# Side-chain swaps in a nanobody against Clostridiaceae 50S ribosomal protein L7

This site on 50S ribosomal protein L7 from Clostridiaceae mixes aliphatic side chains, exposed backbone and charged groups across two helices and a loop. A binder has to cover the nonpolar surface without leaving the polar groups buried and unpaired. The binder here is a nanobody (VHH). Every structure and binding effect described is a computational prediction, not a measurement.

Target sequence: MSRFLSFLGITRKSGNAVLGYNKNEETLRTGRLHLLIVSKDAAQNTKEKFVKLAGEAGVPLIEDFTPYELGQALGMDEIAVVGIKDAKMAAKLLSIAGQGQENNK

Starting nanobody: DVQLVESGGGLVQPGGSLRLSCVASGFFVRFYQMGWVRQAPGKGLEWVSEISQTGTISYADSVKGRFAISRDNAKNTLYLQMNRLKPEDTAVYYCARGEPRRLRGFYAGQGTQVTVSS

Computed backbone of the complex, before any changes:
Amino acid sequence: MSRFLSFLGITRKSGNAVLGYNKNEETLRTGRLHLLIVSKDAAQNTKEKFVKLAGEAGVPLIEDFTPYELGQALGMDEIAVVGIKDAKMAAKLLSIAGQGQENNK
Amino acid sequence: DVQLVESGGGLVQPGGSLRLSCVASGFFVRFYQMGWVRQAPGKGLEWVSEISQTGTISYADSVKGRFAISRDNAKNTLYLQMNRLKPEDTAVYYCARGEPRRLRGFYAGQGTQVTVSS
Repeated sequence: MSRFLSFLGITRKSGNAVLGYNKNEETLRTGRLHLLIVSKDAAQNTKEKFVKLAGEAGVPLIEDFTPYELGQALGMDEIAVVGIKDAKMAAKLLSIAGQGQENNK
Repeated sequence: DVQLVESGGGLVQPGGSLRLSCVASGFFVRFYQMGWVRQAPGKGLEWVSEISQTGTISYADSVKGRFAISRDNAKNTLYLQMNRLKPEDTAVYYCARGEPRRLRGFYAGQGTQVTVSS
């Protein structure tokens, strides 16, 4: 399991992960999300909605993972939308994801 | 510490080209909606272009077909290629993180001056 997905599991265990479409839509509108993760296989209307909402809120978005990968990290079968409520944990996830980007070649 | 540094402005004749750069630090540009806004002398802000977190690109009508936004994630840099420049393109150009189309709720750098004059 990647470093990103391992740390994602910690965010749920600590109560800092927001799970699923409806909860993330609500939480994003209150300004309480610091990172949004949308699976790369999510339905087009789900992607468009959350890209728009995250853009309006200035919230970073990651779509690098399948619903299965996200589900396994969180102790579930599959999940399409995950948000992070804690600023420091979100920053850590973004750092891990960005460092992996630098190593892509 | 979040920082955006624009460069690449200058004086150019009508019909010329310039490429603006915006180097970001403190965050990775590929995860954020990014864009360009400009301010002509004595005027308010005008939205120019944006690129979404997923790479979807939009332009103001006044620049479509002449300007091209892009990013280089490895260099953490946003670009604006400006072609067929006109005097009305004269402005300070700002790189922005957030929702620049609404002309609010975004973080911007100090800007770079573009002057299009004979």

Numbering runs sequentially along each chain and follows no antibody scheme. In the starting model, binder Phe31 pairs its backbone with that of target Leu61 and lays its ring against target Ile62, Leu94, Ala97 and Gly98. Nearby, binder Arg30 forms a salt bridge with target Asp64. Each design is built on and compared with the template, meaning the best design so far. All swaps are in the binder.

## Design 1: Thr54 to His and Ile57 to Thr

Thr54 to His and Ile57 to Thr, placed together in the starting nanobody, are predicted to favor binding. Thr54 rests against target Val51 and Glu63. Histidine keeps both contacts, reaches target Lys47 and adds a hydrogen bond to Glu63. Position 57 has no lasting contact with either side chain, so histidine is the likelier contributor, although the pair does not isolate it. This design becomes the template.

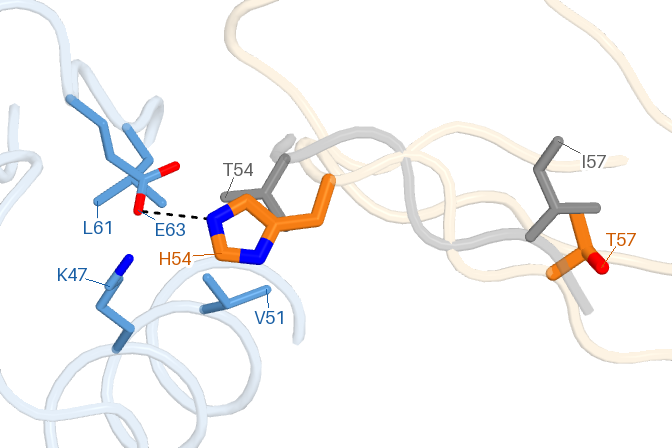
Thr54 to His and Ile57 to Thr, with old side chains gray, new ones orange, and target Lys47, Val51, Leu61 and Glu63 blue. The close-ups each come from a single predicted structure, whose polar contacts are dashed; the text goes by what most predictions agree on, which may be fewer bonds.

## Design 2: Arg30 to Ile and Tyr32 to Val

The binder with Arg30 to Ile and Tyr32 to Val is expected to bind far less avidly than the template. In the template, Arg30 pairs with target Asp64 and hydrogen bonds to the backbone of target Ala97, while Tyr32 covers target Pro60. The variant cannot be placed reliably. Isoleucine offers neither polar interaction and valine has no ring, so either loss could be responsible.

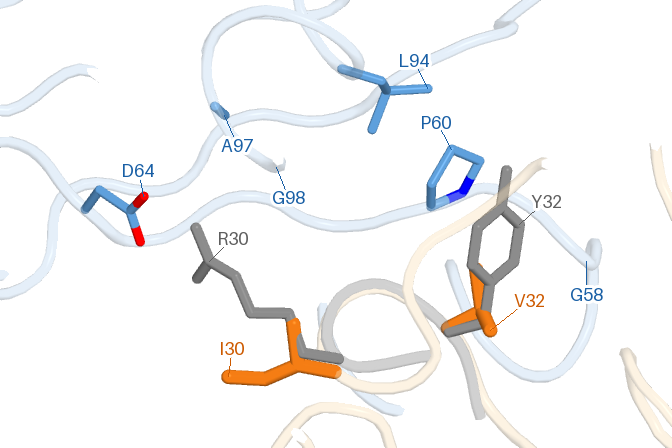
Arg30 to Ile and Tyr32 to Val, overlaid on the template's pose near target Pro60, Asp64 and Ala97.

## Design 3: Phe28 to Ile

After Phe28 to Ile, the modelled binder holds the target more loosely than the template does. Both residues lie against target Gly98, so the contacts alone do not explain the loss. Glycine leaves a flat patch on a helix, which a ring may cover better than a branched chain.

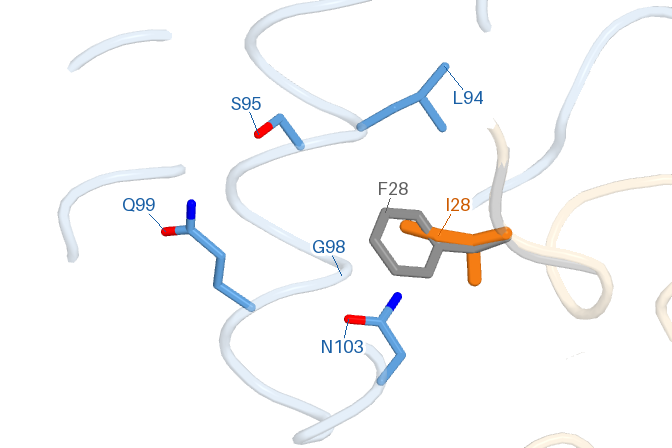
Phe28 to Ile, with target Leu94, Ser95, Gly98 and Gln99.

## Design 4: Phe28 to Ser and Arg30 to Lys

Following Phe28 to Ser and Arg30 to Lys, predicted binding is greatly reduced, and no dependable complex emerges. Serine gives up the ring that covers target Gly98. Lysine keeps the charge but may be less able than arginine to span target Asp64 and the Ala97 backbone. The two effects cannot be separated.

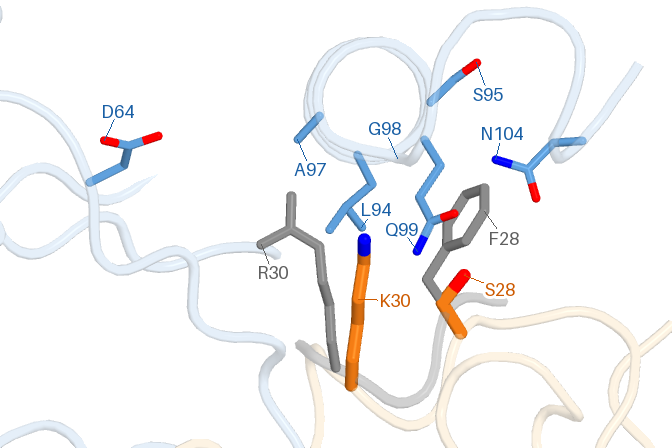
Phe28 to Ser and Arg30 to Lys, with target Asp64, Ala97 and Gly98.

## Design 5: Gly98 to Asp

In the model, Gly98 to Asp seems strongly unfavorable to binding. The binder's own Gly98 only grazes target Gly55 and Gly58, and the aspartate variant finds no settled orientation. A carboxylate here would plausibly lose water without gaining a partner, close to the like charge of target Glu56.

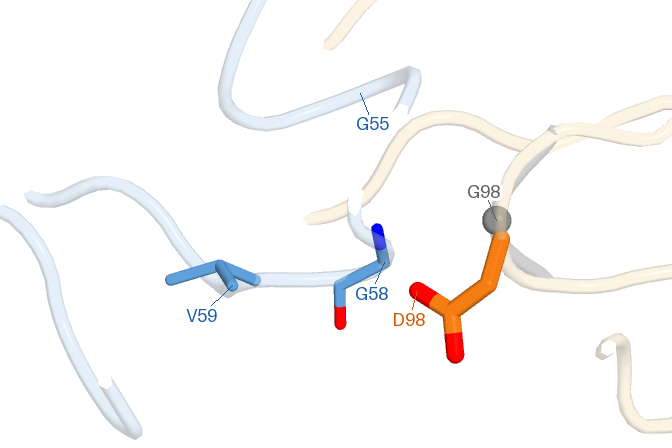
Binder Gly98 to Asp, overlaid on the template's pose near target Gly55, Gly58 and Val59.

## Design 6: Ser52 to Asn and His54 to Thr

The binder with Ser52 to Asn and His54 to Thr is expected to bind about as avidly as the template. Asparagine settles against target Val51, which serine only brushes. Threonine loses histidine's contact with target Lys47 and its hydrogen bond to target Glu63, and merely skims Val51 and Glu63. A gain and a loss may be cancelling. The template is retained.

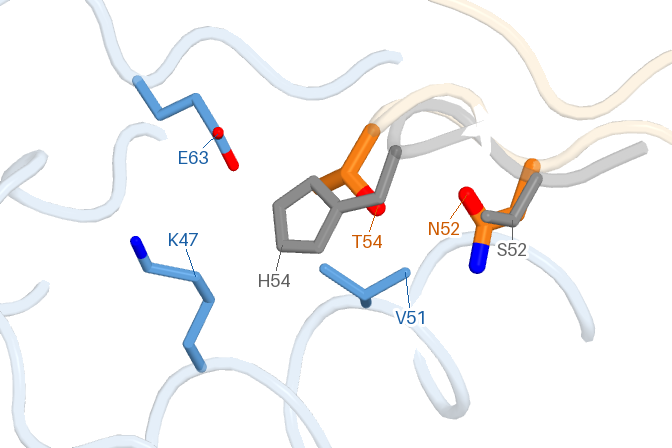
Ser52 to Asn and His54 to Thr, with target Lys47, Val51 and Glu63.

## Design 7: Phe31 to Val and Tyr32 to His

After Phe31 to Val and Tyr32 to His, the binder is predicted to hold on far more loosely than the template, and its placement is uncertain. Valine is probably too short to replace the ring among target Ile62, Leu94, Ala97 and Gly98. Histidine offers target Pro60 a smaller, more polar face than tyrosine, which could also contribute.

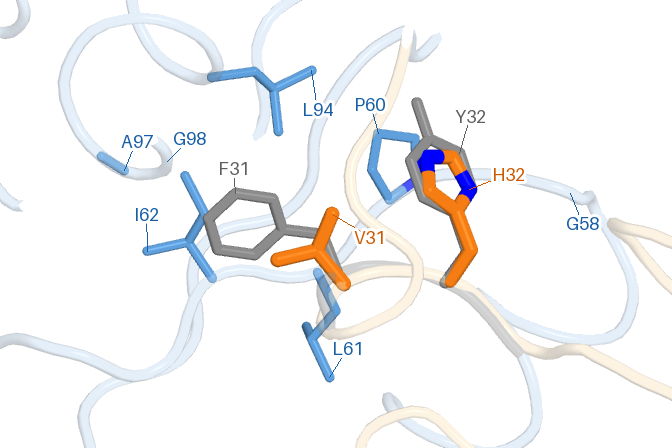
Phe31 to Val and Tyr32 to His, overlaid on the template's pose near target Pro60, Ile62 and Leu94.

## Design 8: Tyr32 to Arg and Arg104 to Ser

Following Tyr32 to Arg and Arg104 to Ser, computed binding falls sharply, with no trustworthy arrangement of the complex. Binder Arg104 has no persistent target contact. Suspicion therefore falls on replacing the ring over target Pro60 with a flexible, charged chain, though an indirect effect of Ser104 remains possible.

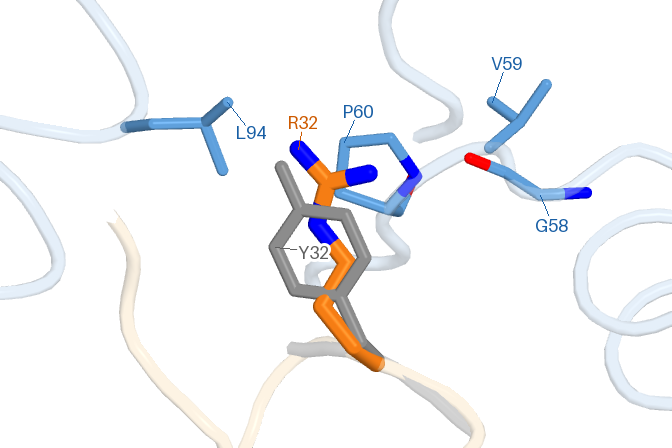
Tyr32 to Arg, overlaid on the template's pose near target Gly58, Val59, Pro60 and Leu94.

## Design 9: Phe28 to Ile and Gln53 to His

Placed in the template, Phe28 to Ile and Gln53 to His appear unfavorable to predicted binding. Ile28 still meets target Gly98. His53 keeps glutamine's contact with target Leu61 and adds target Ala54 and a hydrogen bond to the Val59 backbone, but binder Arg30 loses its bond to target Ala97. The isoleucine swap is unfavorable alone, and histidine's new contacts evidently do not rescue it.

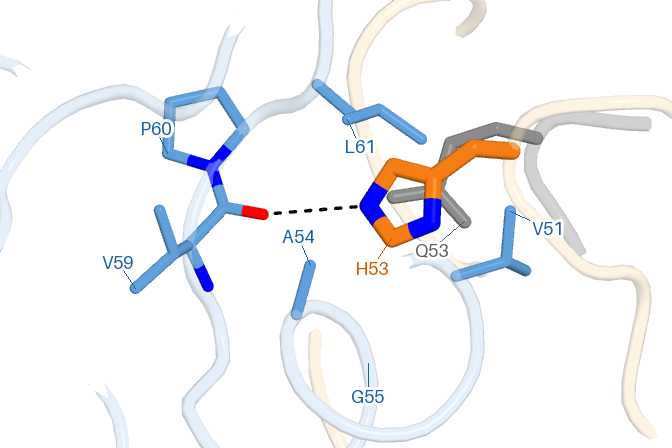
Gln53 to His, with target Ala54, Val59 and Leu61.

## Design 10: Gly98 to Tyr

The binder with Gly98 to Tyr is predicted to bind about as avidly as the template. Tyrosine trades glycine's faint contact with target Gly55 and Gly58 for packing against target Glu56. Binder Pro100 now meets target Ala57, and binder Arg101 hydrogen bonds to the backbone of target Gly31 and Leu33. These additions bring no net benefit, and the swap is not kept. Since a large ring is tolerated, aspartate's penalty probably reflects charge more than size.

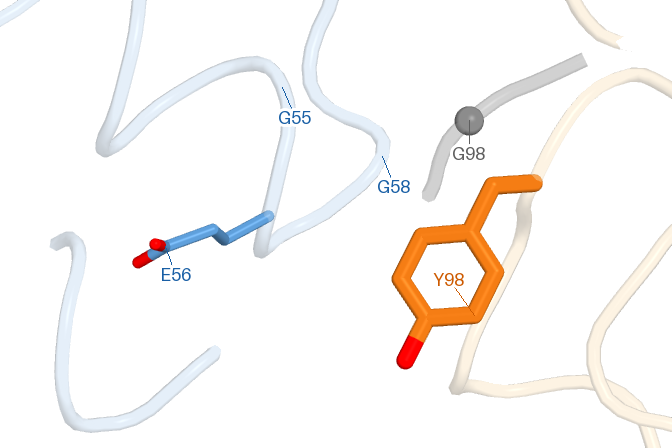
Binder Gly98 to Tyr, with target Gly55, Glu56 and Gly58.

## Design 11: Phe28 to Leu and Phe31 to Val

After Phe28 to Leu and Phe31 to Val, the computed hold on the target is far looser than the template's, and the binder has no well-defined position. Both swaps keep nonpolar character while removing rings from the target helix around Gly98. Hydrophobicity alone thus seems insufficient at one or both positions.

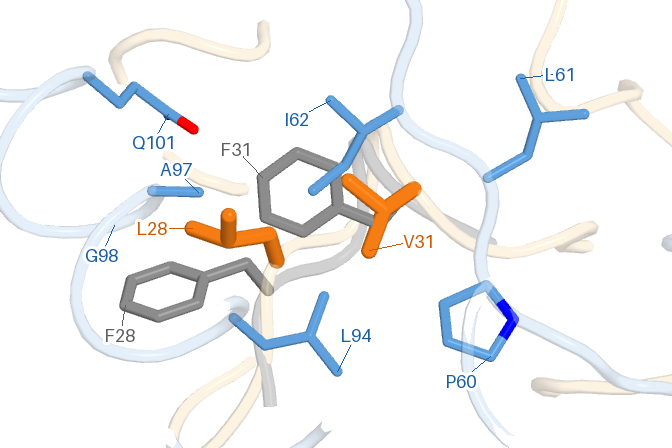
Phe28 to Leu and Phe31 to Val, with target Ile62, Leu94, Ala97 and Gly98.

## Design 12: Phe28 to Ser and His54 to Ser

Following Phe28 to Ser and His54 to Ser, modelled binding is much reduced. Ser28 scarcely reaches target Gly98, and Ser54 keeps target Val51 but loses Lys47 and Glu63. A new hydrogen bond from binder Gln33 to the backbone of target Gly55 apparently cannot offset shrinking both side chains.

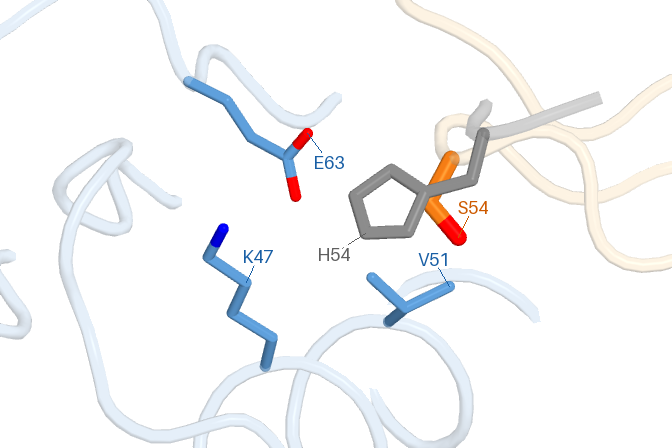
His54 to Ser, with target Lys47, Val51 and Glu63.

## Design 13: Phe31 to Arg and Tyr32 to Trp

Phe31 to Arg and Tyr32 to Trp together seem highly unfavorable to binding in the prediction, which gives no reliable geometry. Arginine would bring a charge into the nonpolar patch around target Ile62 and Leu94, while tryptophan would still offer a ring to target Pro60. Chemistry suggests arginine as the cause, but this pair cannot establish that.

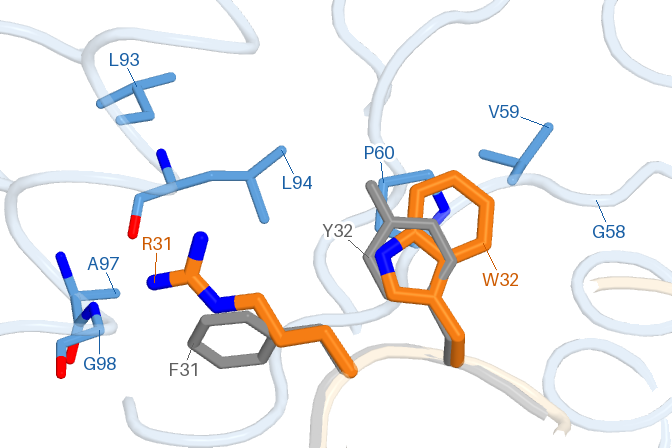
Phe31 to Arg and Tyr32 to Trp, overlaid on the template's pose near target Pro60, Leu94 and Ala97.

## Design 14: Tyr32 to Trp and Pro100 to Ile

The binder with Tyr32 to Trp and Pro100 to Ile is expected to bind far more avidly than the template. Tryptophan lies on target Pro60 as tyrosine does, and its broader ring may cover the proline better. Binder Gln33 gains a hydrogen bond to the backbone of target Gly55. Neither residue at position 100 contacts the target consistently, but removing proline could let that binder loop relax, so the credit stays with the pair. This design becomes the template.

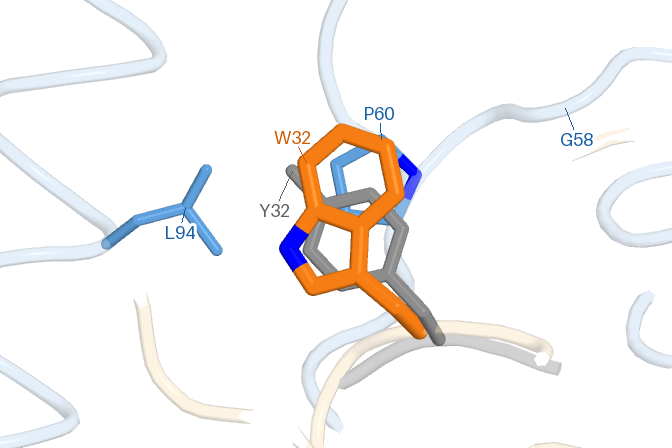
Tyr32 to Trp, with target Gly58, Pro60 and Leu94.

## Design 15: Trp32 to Tyr and His54 to Thr

After Trp32 to Tyr and His54 to Thr, the binder is predicted to grip more loosely than the template. Tyrosine still covers target Pro60, with a smaller ring, while threonine retains target Val51 but gives up Lys47 and Glu63. Either reversion could account for the decline, and neither is kept.

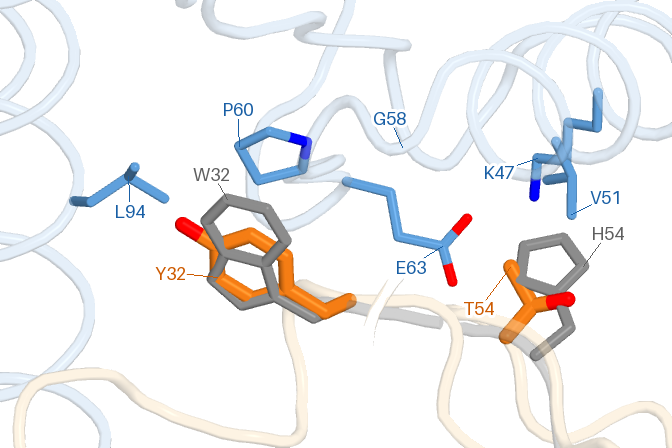
Trp32 to Tyr and His54 to Thr, with target Lys47, Val51, Pro60 and Glu63.

## Design 16: Arg30 to Thr and Gln53 to Phe

Following Arg30 to Thr and Gln53 to Phe, predicted binding drops steeply and the complex is poorly defined. Threonine cannot form the salt bridge with target Asp64. Phenylalanine might still lean on target Leu61, but its side chain cannot replace glutamine's hydrogen bond to the backbone of target Val59. Either polar loss may matter.

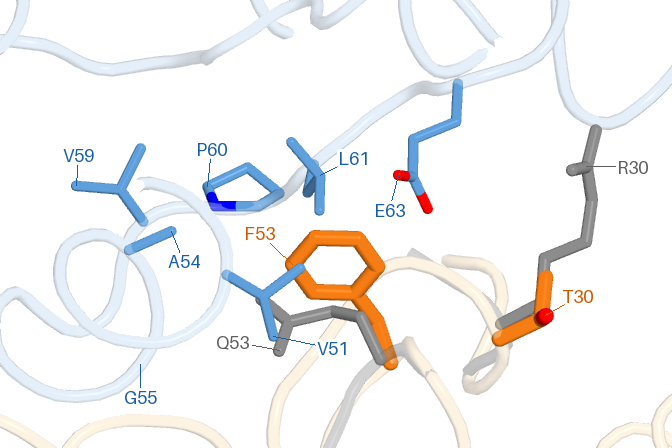
Arg30 to Thr and Gln53 to Phe, overlaid on the template's pose near target Val59, Leu61 and Glu63.

## Design 17: Phe31 to Leu and His54 to Tyr

Modelled in the template, Phe31 to Leu and His54 to Tyr seem very unfavorable to binding, and no convincing placement results. Leucine lacks the flat face that phenylalanine presents to target Ile62 and Leu94, and tyrosine may be too long to reproduce histidine's bond to target Glu63. Their shares of the loss are unknown.

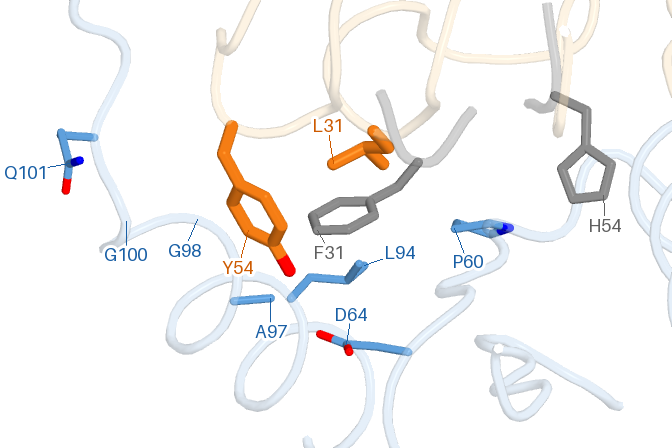
Phe31 to Leu and His54 to Tyr, with target Pro60, Leu94, Ala97 and Gly98.

## Design 18: Ser52 to Asn

The binder with Ser52 to Asn is expected to bind more avidly than the template. The longer side chain turns a glancing contact with target Val51 into close packing, and binder Gln53 now meets that valine too. The gain supports the inference that, in design 6, asparagine offsets a cost of losing His54. The swap is kept.

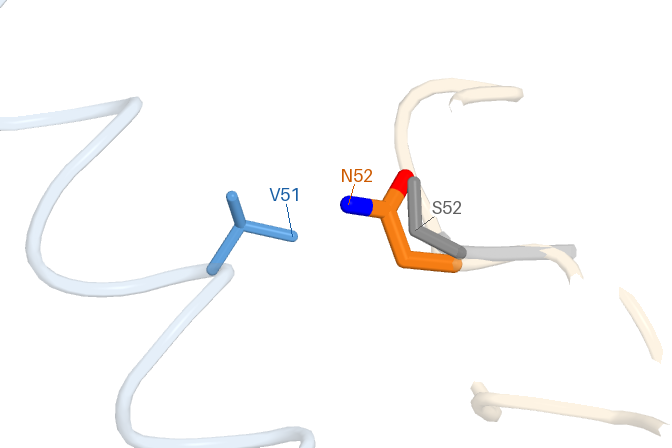
Ser52 to Asn, with target Val51.

## The final design and what the site favors

Design 18 is the best overall, with predicted binding far better than that of the starting nanobody and a confidently modelled interface. It carries Tyr32 to Trp, Ser52 to Asn, Thr54 to His, Ile57 to Thr and Pro100 to Ile.

Final nanobody: DVQLVESGGGLVQPGGSLRLSCVASGFFVRFWQMGWVRQAPGKGLEWVSEINQHGTTSYADSVKGRFAISRDNAKNTLYLQMNRLKPEDTAVYYCARGEIRRLRGFYAGQGTQVTVSS

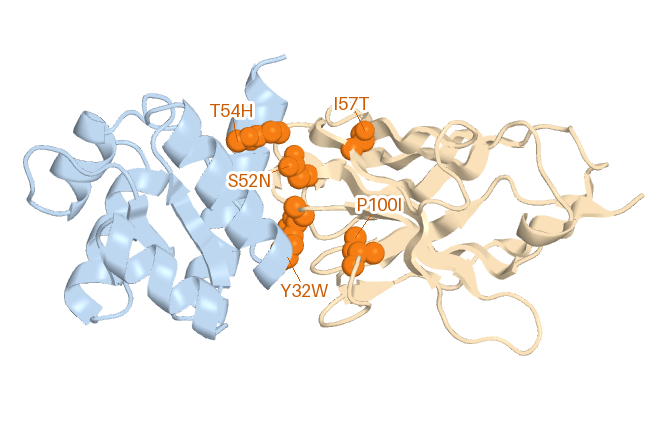
The final complex, with the target pale blue, the binder pale orange and the side chains that differ from the start as orange spheres.

The predictions favor an aromatic core in the binder: Phe28 over target Gly98, Phe31 against target Ile62 and Leu94 with its backbone paired to Leu61, and a broad ring at position 32 over target Pro60. Tryptophan fares best there, in company with binder Ile100.

Around that core, they favor polar side chains long enough to reach their partners. Binder Arg30 links target Asp64 and the Ala97 backbone, binder Asn52 covers target Val51, and binder His54 hydrogen bonds to target Glu63. Binder Gln33 and Gln53 satisfy the target backbone at Gly55 and Val59.

The predictions disfavor aliphatic or small residues in place of the rings, arginine at binder position 31 or 32, replacement of Arg30, a short side chain at position 54, and aspartate at binder position 98. Of these, only isoleucine at 28 and aspartate at 98 are tested alone, so the other cautions are inferences from paired swaps.